The target was a bacterial DUF4406 domain-containing protein.

Target sequence: MTVYIAGPMSDLPDSNYPAFNAVAKKLRAQGIDVRNPAENDAGSTGGTWEHYMRLGLRQLLECDEIMLLPGWRNSRGARIEHHIACELRMTVTEWSA

Starting minibinder sequence: QKIRLSKEDREELLSALDQFLEIVREAAEAGDFDEEEFRELDIVVLRPRMRAFLKKYDEKKKQ

All structures and effects on binding were computational estimates, and none was tested by experiment.

## Variant 1

The starting binder, the first template, received two substitutions: aspartate 18 to proline and phenylalanine 33 to tryptophan. The original residues formed a salt bridge with target Arg54 and lay against target Arg76, respectively. The variant ranked far lower and could not be placed reliably on the target. Proline probably disturbed the first helix while removing a charge pair.

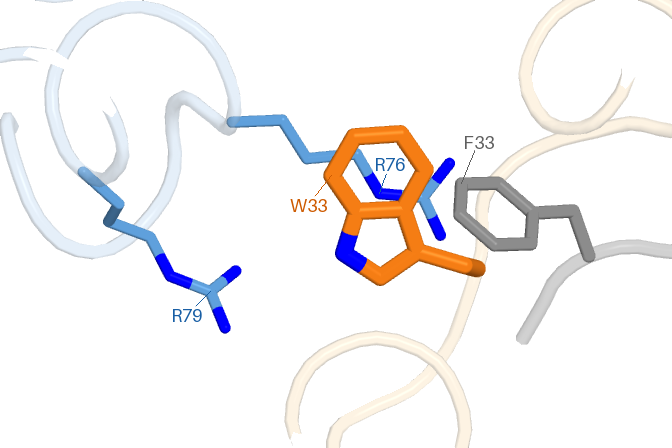
Phenylalanine 33 to tryptophan, overlaid on the template's pose, with the old side chain gray, the new one orange and target Arg76 and Arg79 blue. In every panel, a dashed line is a polar contact in that particular model; a bond that most other predictions lack is treated as absent in the text.

## Variant 2

The substitutions were lysine 2 to leucine, arginine 39 to methionine, isoleucine 43 to methionine and valine 44 to isoleucine. Lys2 had paired with target Asp64, Arg39 sat near target Arg79, and the others lacked steady contacts. Predicted affinity rose, and this became the template. Leu2 touched target Asp64 and Met90, while Met39 grazed target Arg79. Added nonpolar contact and relief of charge repulsion may both have helped.

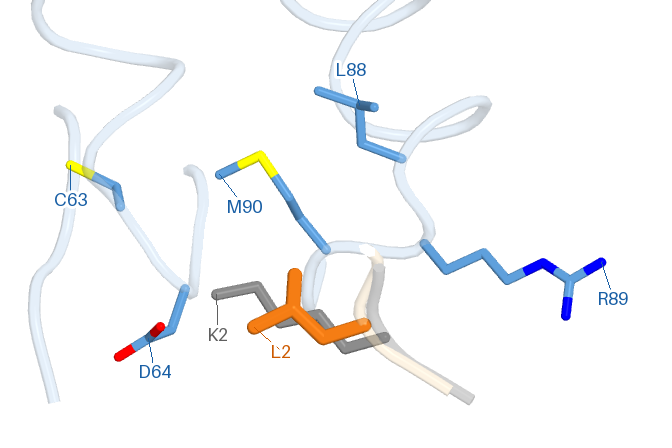
Lysine 2 to leucine, near target Asp64 and Met90.

## Variant 3

This variant combined arginine 10 to histidine, arginine 25 to glutamate, methionine 50 to glutamine and arginine 51 to tyrosine. On the target, the arginines had met Leu61, Glu50 and Glu87, respectively, and the methionine Ile84, Glu87 and Leu88. It ranked far below the template, with no dependable binding arrangement. Two salt bridges were no longer possible, and Glu25 may have repelled target Glu50.

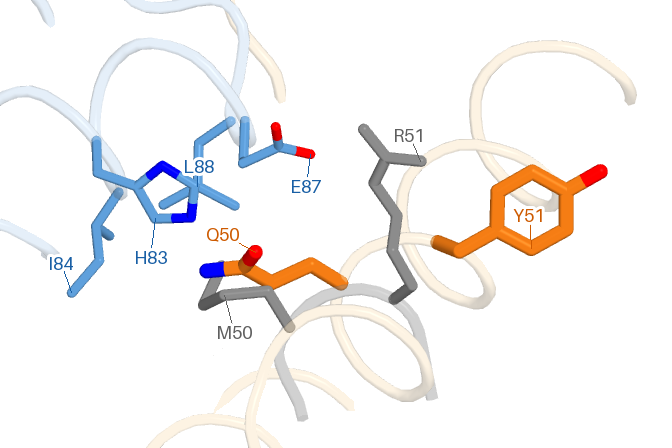
Methionine 50 to glutamine and arginine 51 to tyrosine, near target Ile84, Glu87 and Leu88.

## Variant 4

The changes were glutamine 1 to asparagine, alanine 16 to tyrosine, aspartate 32 to glycine and phenylalanine 33 to leucine. Only Phe33 had made substantial contact, with target Arg76. Predicted affinity was essentially unchanged, and the template was kept. Leu33 preserved both the packing and the backbone hydrogen bond, suggesting that neither required an aromatic ring.

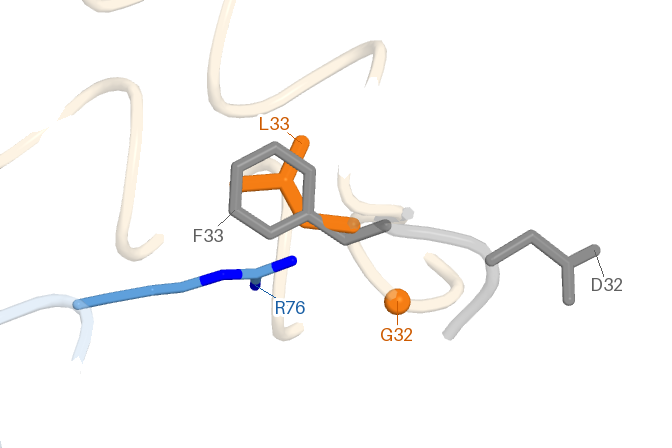
Phenylalanine 33 to leucine and aspartate 32 to glycine, near target Arg76.

## Variant 5

Arginine 10 to lysine and leucine 14 to valine, both at contacts with target Leu61, accompanied phenylalanine 20 to leucine and arginine 51 to glutamate, at contacts with target Ile80 and Glu87. Binding was predicted to be much weaker. Lys10 still reached target Leu61, but Val14 did not, and binder positions 20 and 51 disengaged. Smaller hydrophobic groups and a reversed charge were plausible causes.

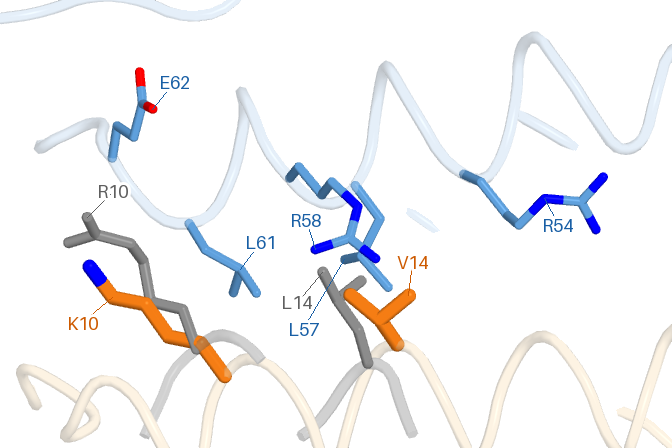
Leucine 14 to valine and arginine 10 to lysine, near target Leu57, Arg58 and Leu61.

## Variant 6

Arginine 10 to tyrosine and arginine 25 to methionine replaced residues that had rested on target Leu61 and paired with target Glu50. The variant ranked far lower, and its position on the target was uncertain. Removing two positive charges may have reduced attraction to nearby acidic residues.

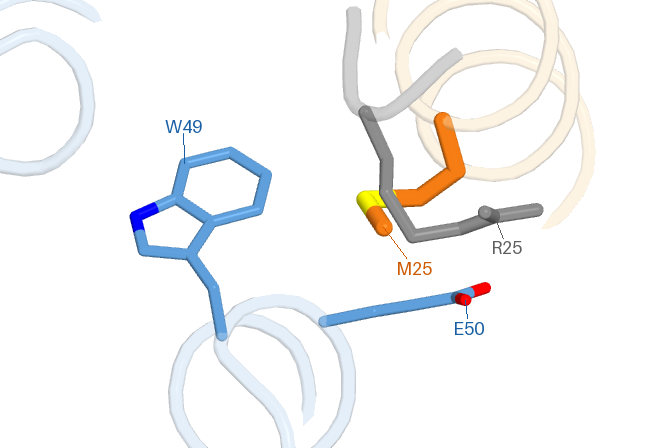
Arginine 25 to methionine, near target Trp49 and Glu50.

## Variant 7

Leucine 2 to glutamine, glutamate 11 to tyrosine, arginine 47 to histidine and leucine 54 to tyrosine were introduced together. Their respective target partners had included Met90, Arg58, His83 and Glu87. Predicted affinity fell sharply. Of those four contacts, only the last survived, so the penalty probably reflected several losses.

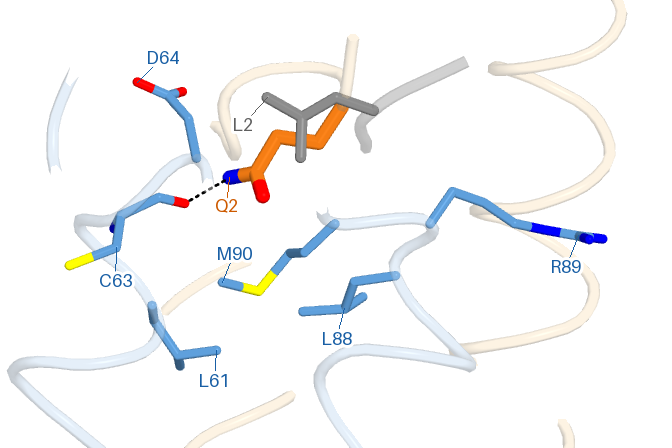
Leucine 2 to glutamine, near target Asp64 and Met90.

## Variant 8

Glutamate 11 to valine and phenylalanine 33 to histidine altered the partners of target Arg58 and Arg76. The variant was predicted to bind more weakly. Neither new residue held a steady contact, and binder Met39 apparently could not compensate by settling against target Asn74, Ser75 and Arg79.

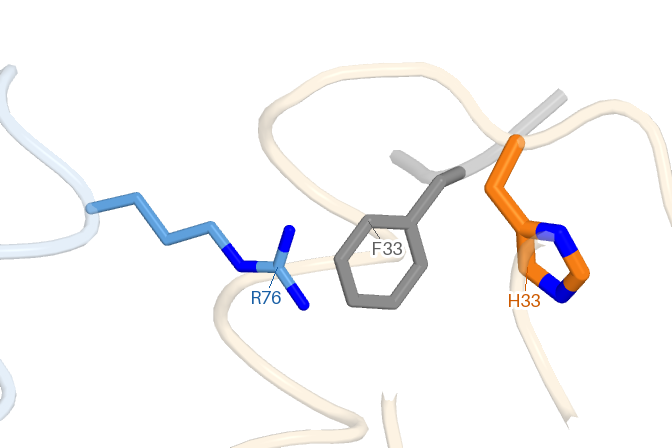
Phenylalanine 33 to histidine, near target Arg76.

## Variant 9

Glutamine 1 to phenylalanine and leucine 2 to phenylalanine changed residues beside target Arg89 and Met90. With them came glutamate 11 to aspartate and aspartate 42 to asparagine, at polar contacts with target Arg58 and His83. The combination ranked lower. Phe2 additionally reached target Cys63 and Asp11 kept the salt bridge, but Asn42 lost the hydrogen bond to target His83, a possible cause.

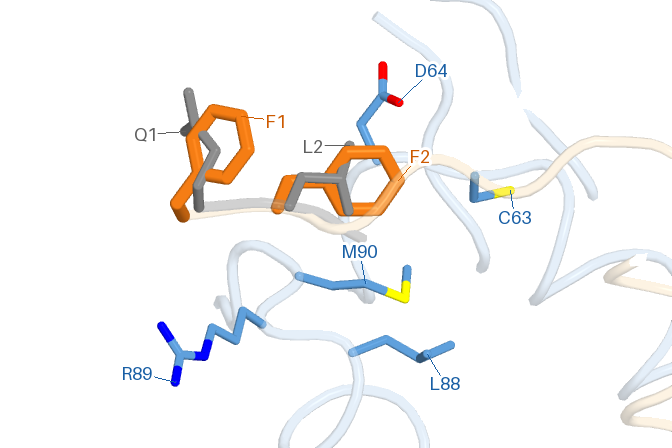
Leucine 2 and glutamine 1 to phenylalanine, near target Cys63, Asp64, Arg89 and Met90.

## Variant 10

Glutamate 11 to aspartate and leucine 13 to valine shortened side chains that had met target Arg58 and Leu61. A large fall in predicted affinity followed. Val13 kept its contact, but Asp11 lost the salt bridge, and binder Asp42 lost its hydrogen bond to target His83. Since Asp11 had formed the bridge in variant 9, its reach was perhaps marginal.

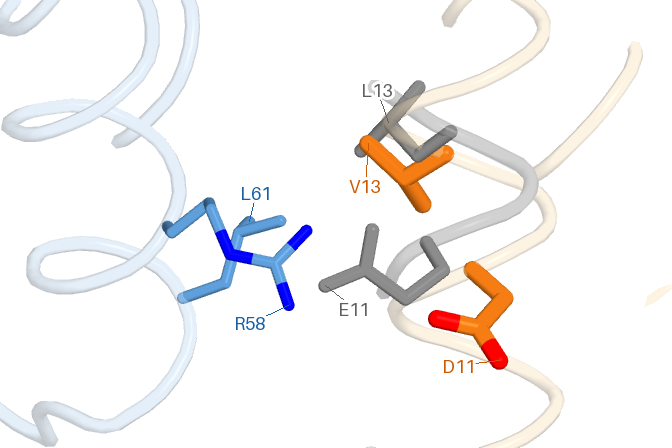
Leucine 13 to valine and glutamate 11 to aspartate, near target Arg58 and Leu61.

## Variant 11

This variant carried arginine 4 to lysine, glutamate 11 to proline, leucine 14 to isoleucine and leucine 46 to arginine. The first two positions had paired with target Asp64 and Arg58, while the leucines covered patches around target Leu57 and Ile84. It ranked far lower and yielded no reliable complex. A helical proline and a charge at a hydrophobic contact were the likeliest liabilities.

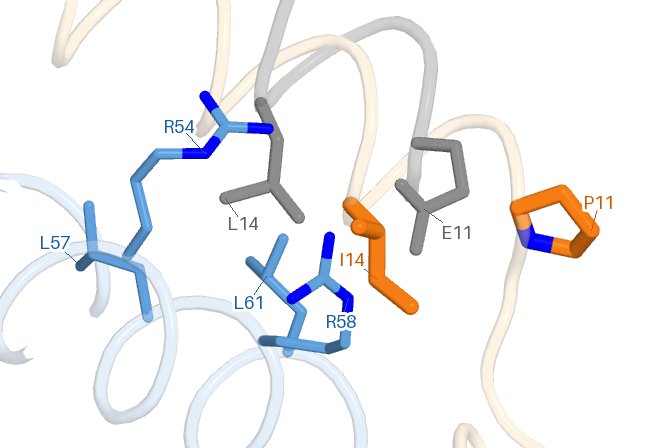
Leucine 14 to isoleucine and glutamate 11 to proline, overlaid on the template's pose near target Leu57, Arg58 and Leu61.

## Variant 12

The substitutions were glutamate 22 to tyrosine, aspartate 42 to glutamine, methionine 50 to phenylalanine and arginine 51 to asparagine. Glu22 had lain near target Glu50, Asp42 bonded to target His83, and the other two touched target Glu87. Predicted affinity fell steeply. Phe50 retained the methionine's partners, but Gln42 and Asn51 made only glancing contacts, and binder Leu46 left target Ile84. Lost polar bonds probably contributed.

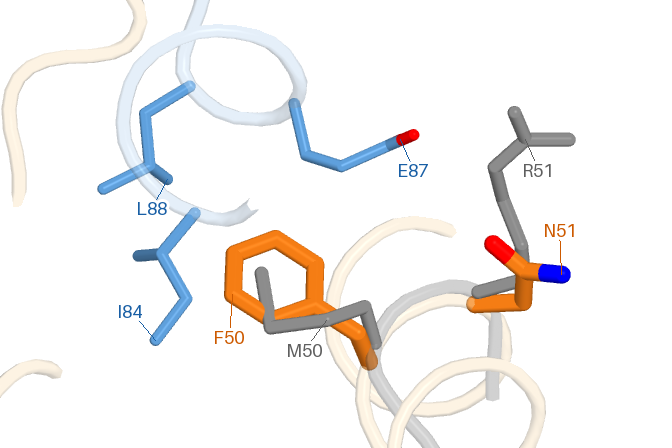
Methionine 50 to phenylalanine and arginine 51 to asparagine, near target Ile84, Glu87 and Leu88.

## Variant 13

Leucine 2 to glutamate and arginine 10 to isoleucine, at contacts with target Asp64 and Leu61, were combined with leucine 46 to asparagine and methionine 50 to leucine, both at target Ile84. The design ranked far lower, without a well-defined placement. Glu2 may have repelled target Asp64, and polar Asn46 probably suited its hydrophobic site poorly.

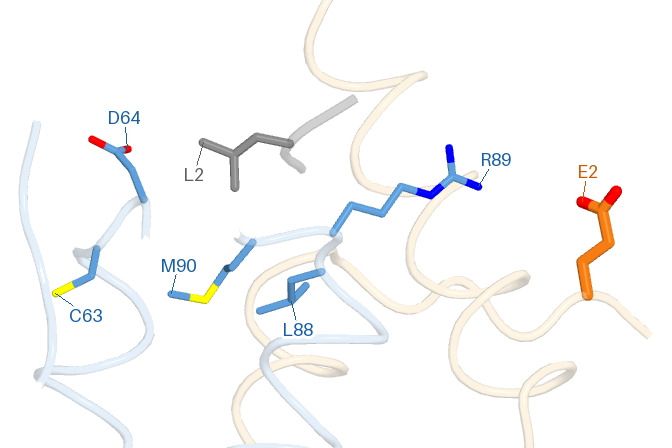
Leucine 2 to glutamate, overlaid on the template's pose near target Asp64 and Met90.

## Variant 14

Leucine 21 to methionine was paired with arginine 47 to tyrosine. The leucine had touched target Trp49 and Leu57, and the arginine target His83. Much weaker binding was predicted. Met21 shifted to target Glu50, Met53 and Arg54, and Tyr47 to target Glu87. Binder Arg10 and Leu14 also lost contacts, suggesting that the first helix sat less snugly.

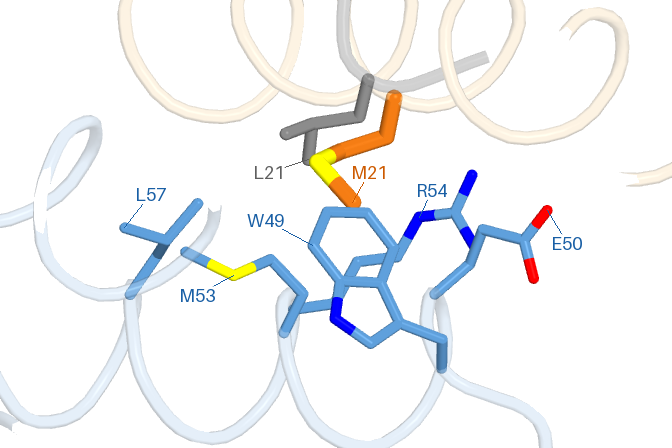
Leucine 21 to methionine, near target Trp49, Met53, Arg54 and Leu57.

## Variant 15

Isoleucine 3 to tyrosine, aspartate 18 to glutamine, phenylalanine 20 to leucine and arginine 25 to lysine changed the partners of target Leu88, Arg54, Ile80 and Glu50, respectively. The variant ranked far lower. Binder Tyr3 kept the backbone hydrogen bond and Lys25 the salt bridge. The cost more likely arose from Gln18, which traded its salt bridge for a hydrogen bond to target Glu50, and Leu20, which scarcely reached target Ile80.

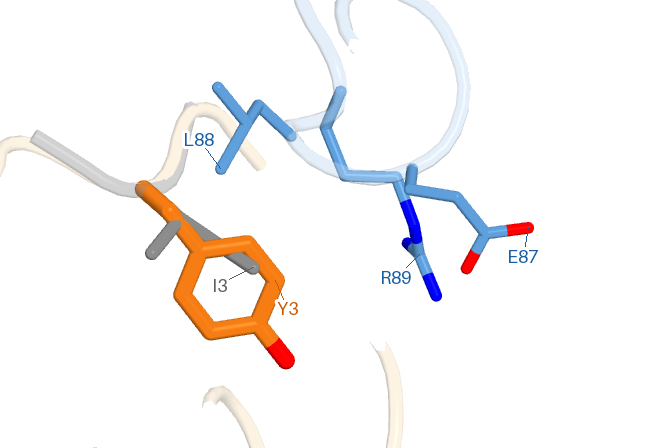
Isoleucine 3 to tyrosine, near target Leu88 and Arg89.

## Variant 16

The changes were leucine 2 to aspartate, phenylalanine 20 to tyrosine, aspartate 34 to glutamate and glutamate 35 to proline. Their respective target contacts had included Asp64, Ile80, Arg76 and Arg79. Predicted affinity fell greatly. Tyr20 kept its contact, but Asp2 moved to target Arg89, and binder positions 34 and 35 disengaged. Repulsion from target Asp64 and the lost salt bridge to target Arg79 may have contributed.

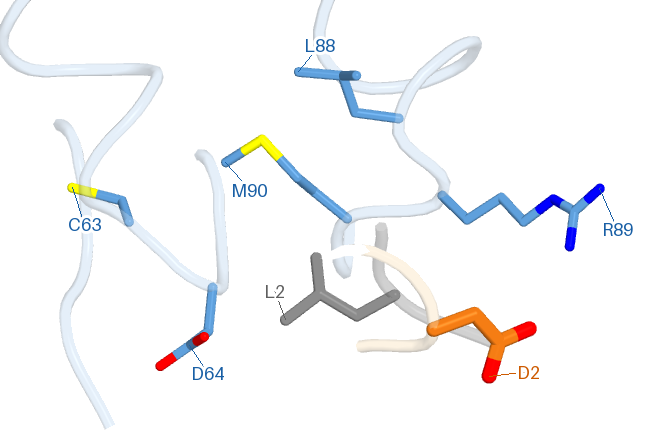
Leucine 2 to aspartate, near target Asp64, Arg89 and Met90.

## Variant 17

Glutamate 11 to tryptophan and arginine 51 to tyrosine replaced the charge partners of target Arg58 and Glu87. Alongside them, leucine 17 to methionine and phenylalanine 20 to tryptophan altered residues beside target Ile84 and Ile80. The result ranked far lower, and no trustworthy arrangement emerged. Added bulk may have compounded the removal of two salt bridges.

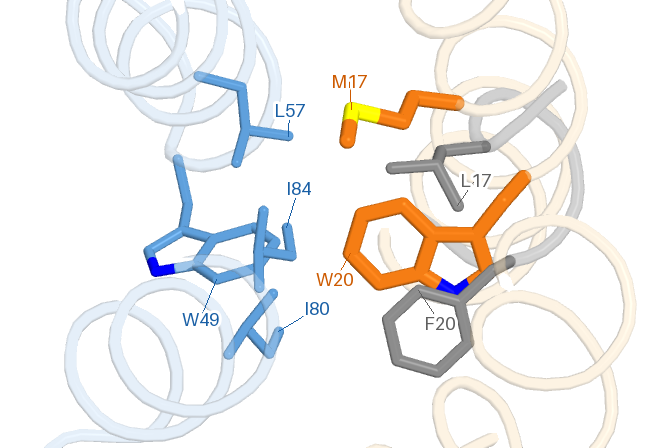
Leucine 17 to methionine and phenylalanine 20 to tryptophan, near target Leu57, Ile80 and Ile84.

## Variant 18

Leucine 2 to phenylalanine, at target Asp64 and Met90, accompanied leucine 21 to glutamate, at target Trp49 and Leu57. This pair ranked far below the template and left the binding geometry unresolved. Because binder Phe2 had packed against the target in variant 9, the likelier cause was the charge introduced at a hydrophobic contact.

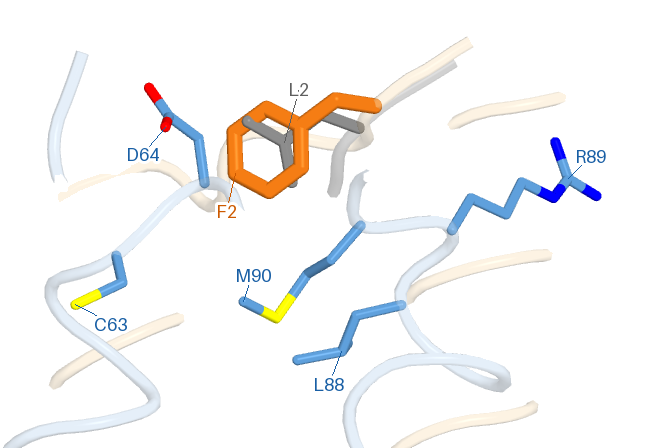
Leucine 2 to phenylalanine, near target Asp64 and Met90.

## Variant 19

Phenylalanine 38 to glutamine was combined with arginine 47 to lysine. The ring had touched target Arg76, Arg79 and Ile80, and the arginine target His83. The variant was predicted to bind more tightly and became the template. Gln38 retained only target Arg76, while Lys47 stayed on target His83. Binder Met39 gained target Asn74 and Ser75, and binder Leu17 gained target Leu57, although the first helix lost other contacts, including its Arg25 salt bridge. The helices may have settled differently, but the contacts did not clearly explain the gain.

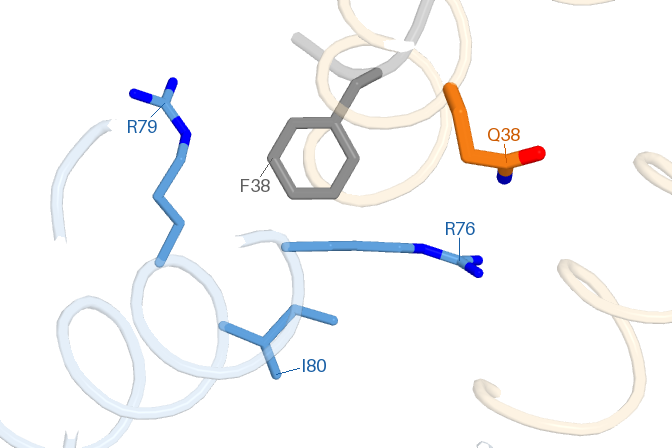
Phenylalanine 38 to glutamine, near target Arg76, Arg79 and Ile80.

## What the predictions favored

Variant 19, which also carried the substitutions of variant 2, was the best design and ranked far higher than the start.

Final sequence: QLIRLSKEDREELLSALDQFLEIVREAAEAGDFDEEEQMELDMIVLKPRMRAFLKKYDEKKKQ

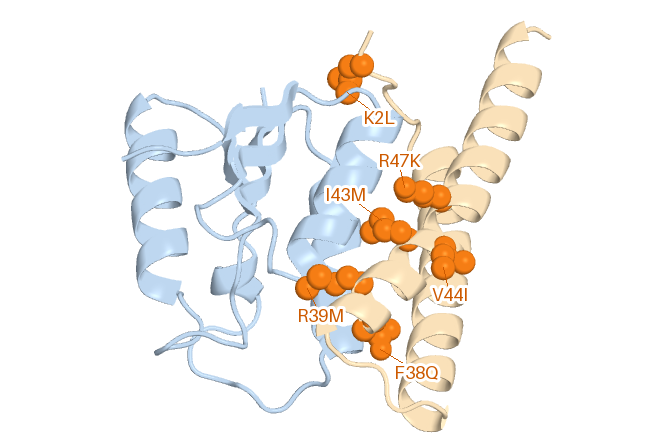
The final complex, with the target pale blue, the binder pale orange and side chains that differ from the start as orange spheres.

The predictions favored a hydrophobic binder face, with Leu13, Leu14, Leu17 and Leu21 covering the target helix from Trp49 to Leu61, and Phe20, Met43, Leu46 and Met50 covering the region around target Ile80 and Ile84. At the edges, binder Arg4, Glu11 and Asp18 supplied charges opposite to target Asp64, Arg58 and Arg54, and binder Asp42 finally paired with target Arg76. The backbone of binder Ile3 bonded to target Leu88. Uncharged side chains appeared to suit binder position 2, beside target Met90, and positions 38 and 39, beside the target's arginines.

The predictions disfavored designs that placed proline in a helix, put polar groups at binder positions 21 or 46, made position 2 acidic, shrank Leu14 or Phe20, or replaced Arg10, Glu11 or Arg51, although the last made no steady contact in the final complex. Because every variant combined substitutions, these preferences for individual positions remained inferences.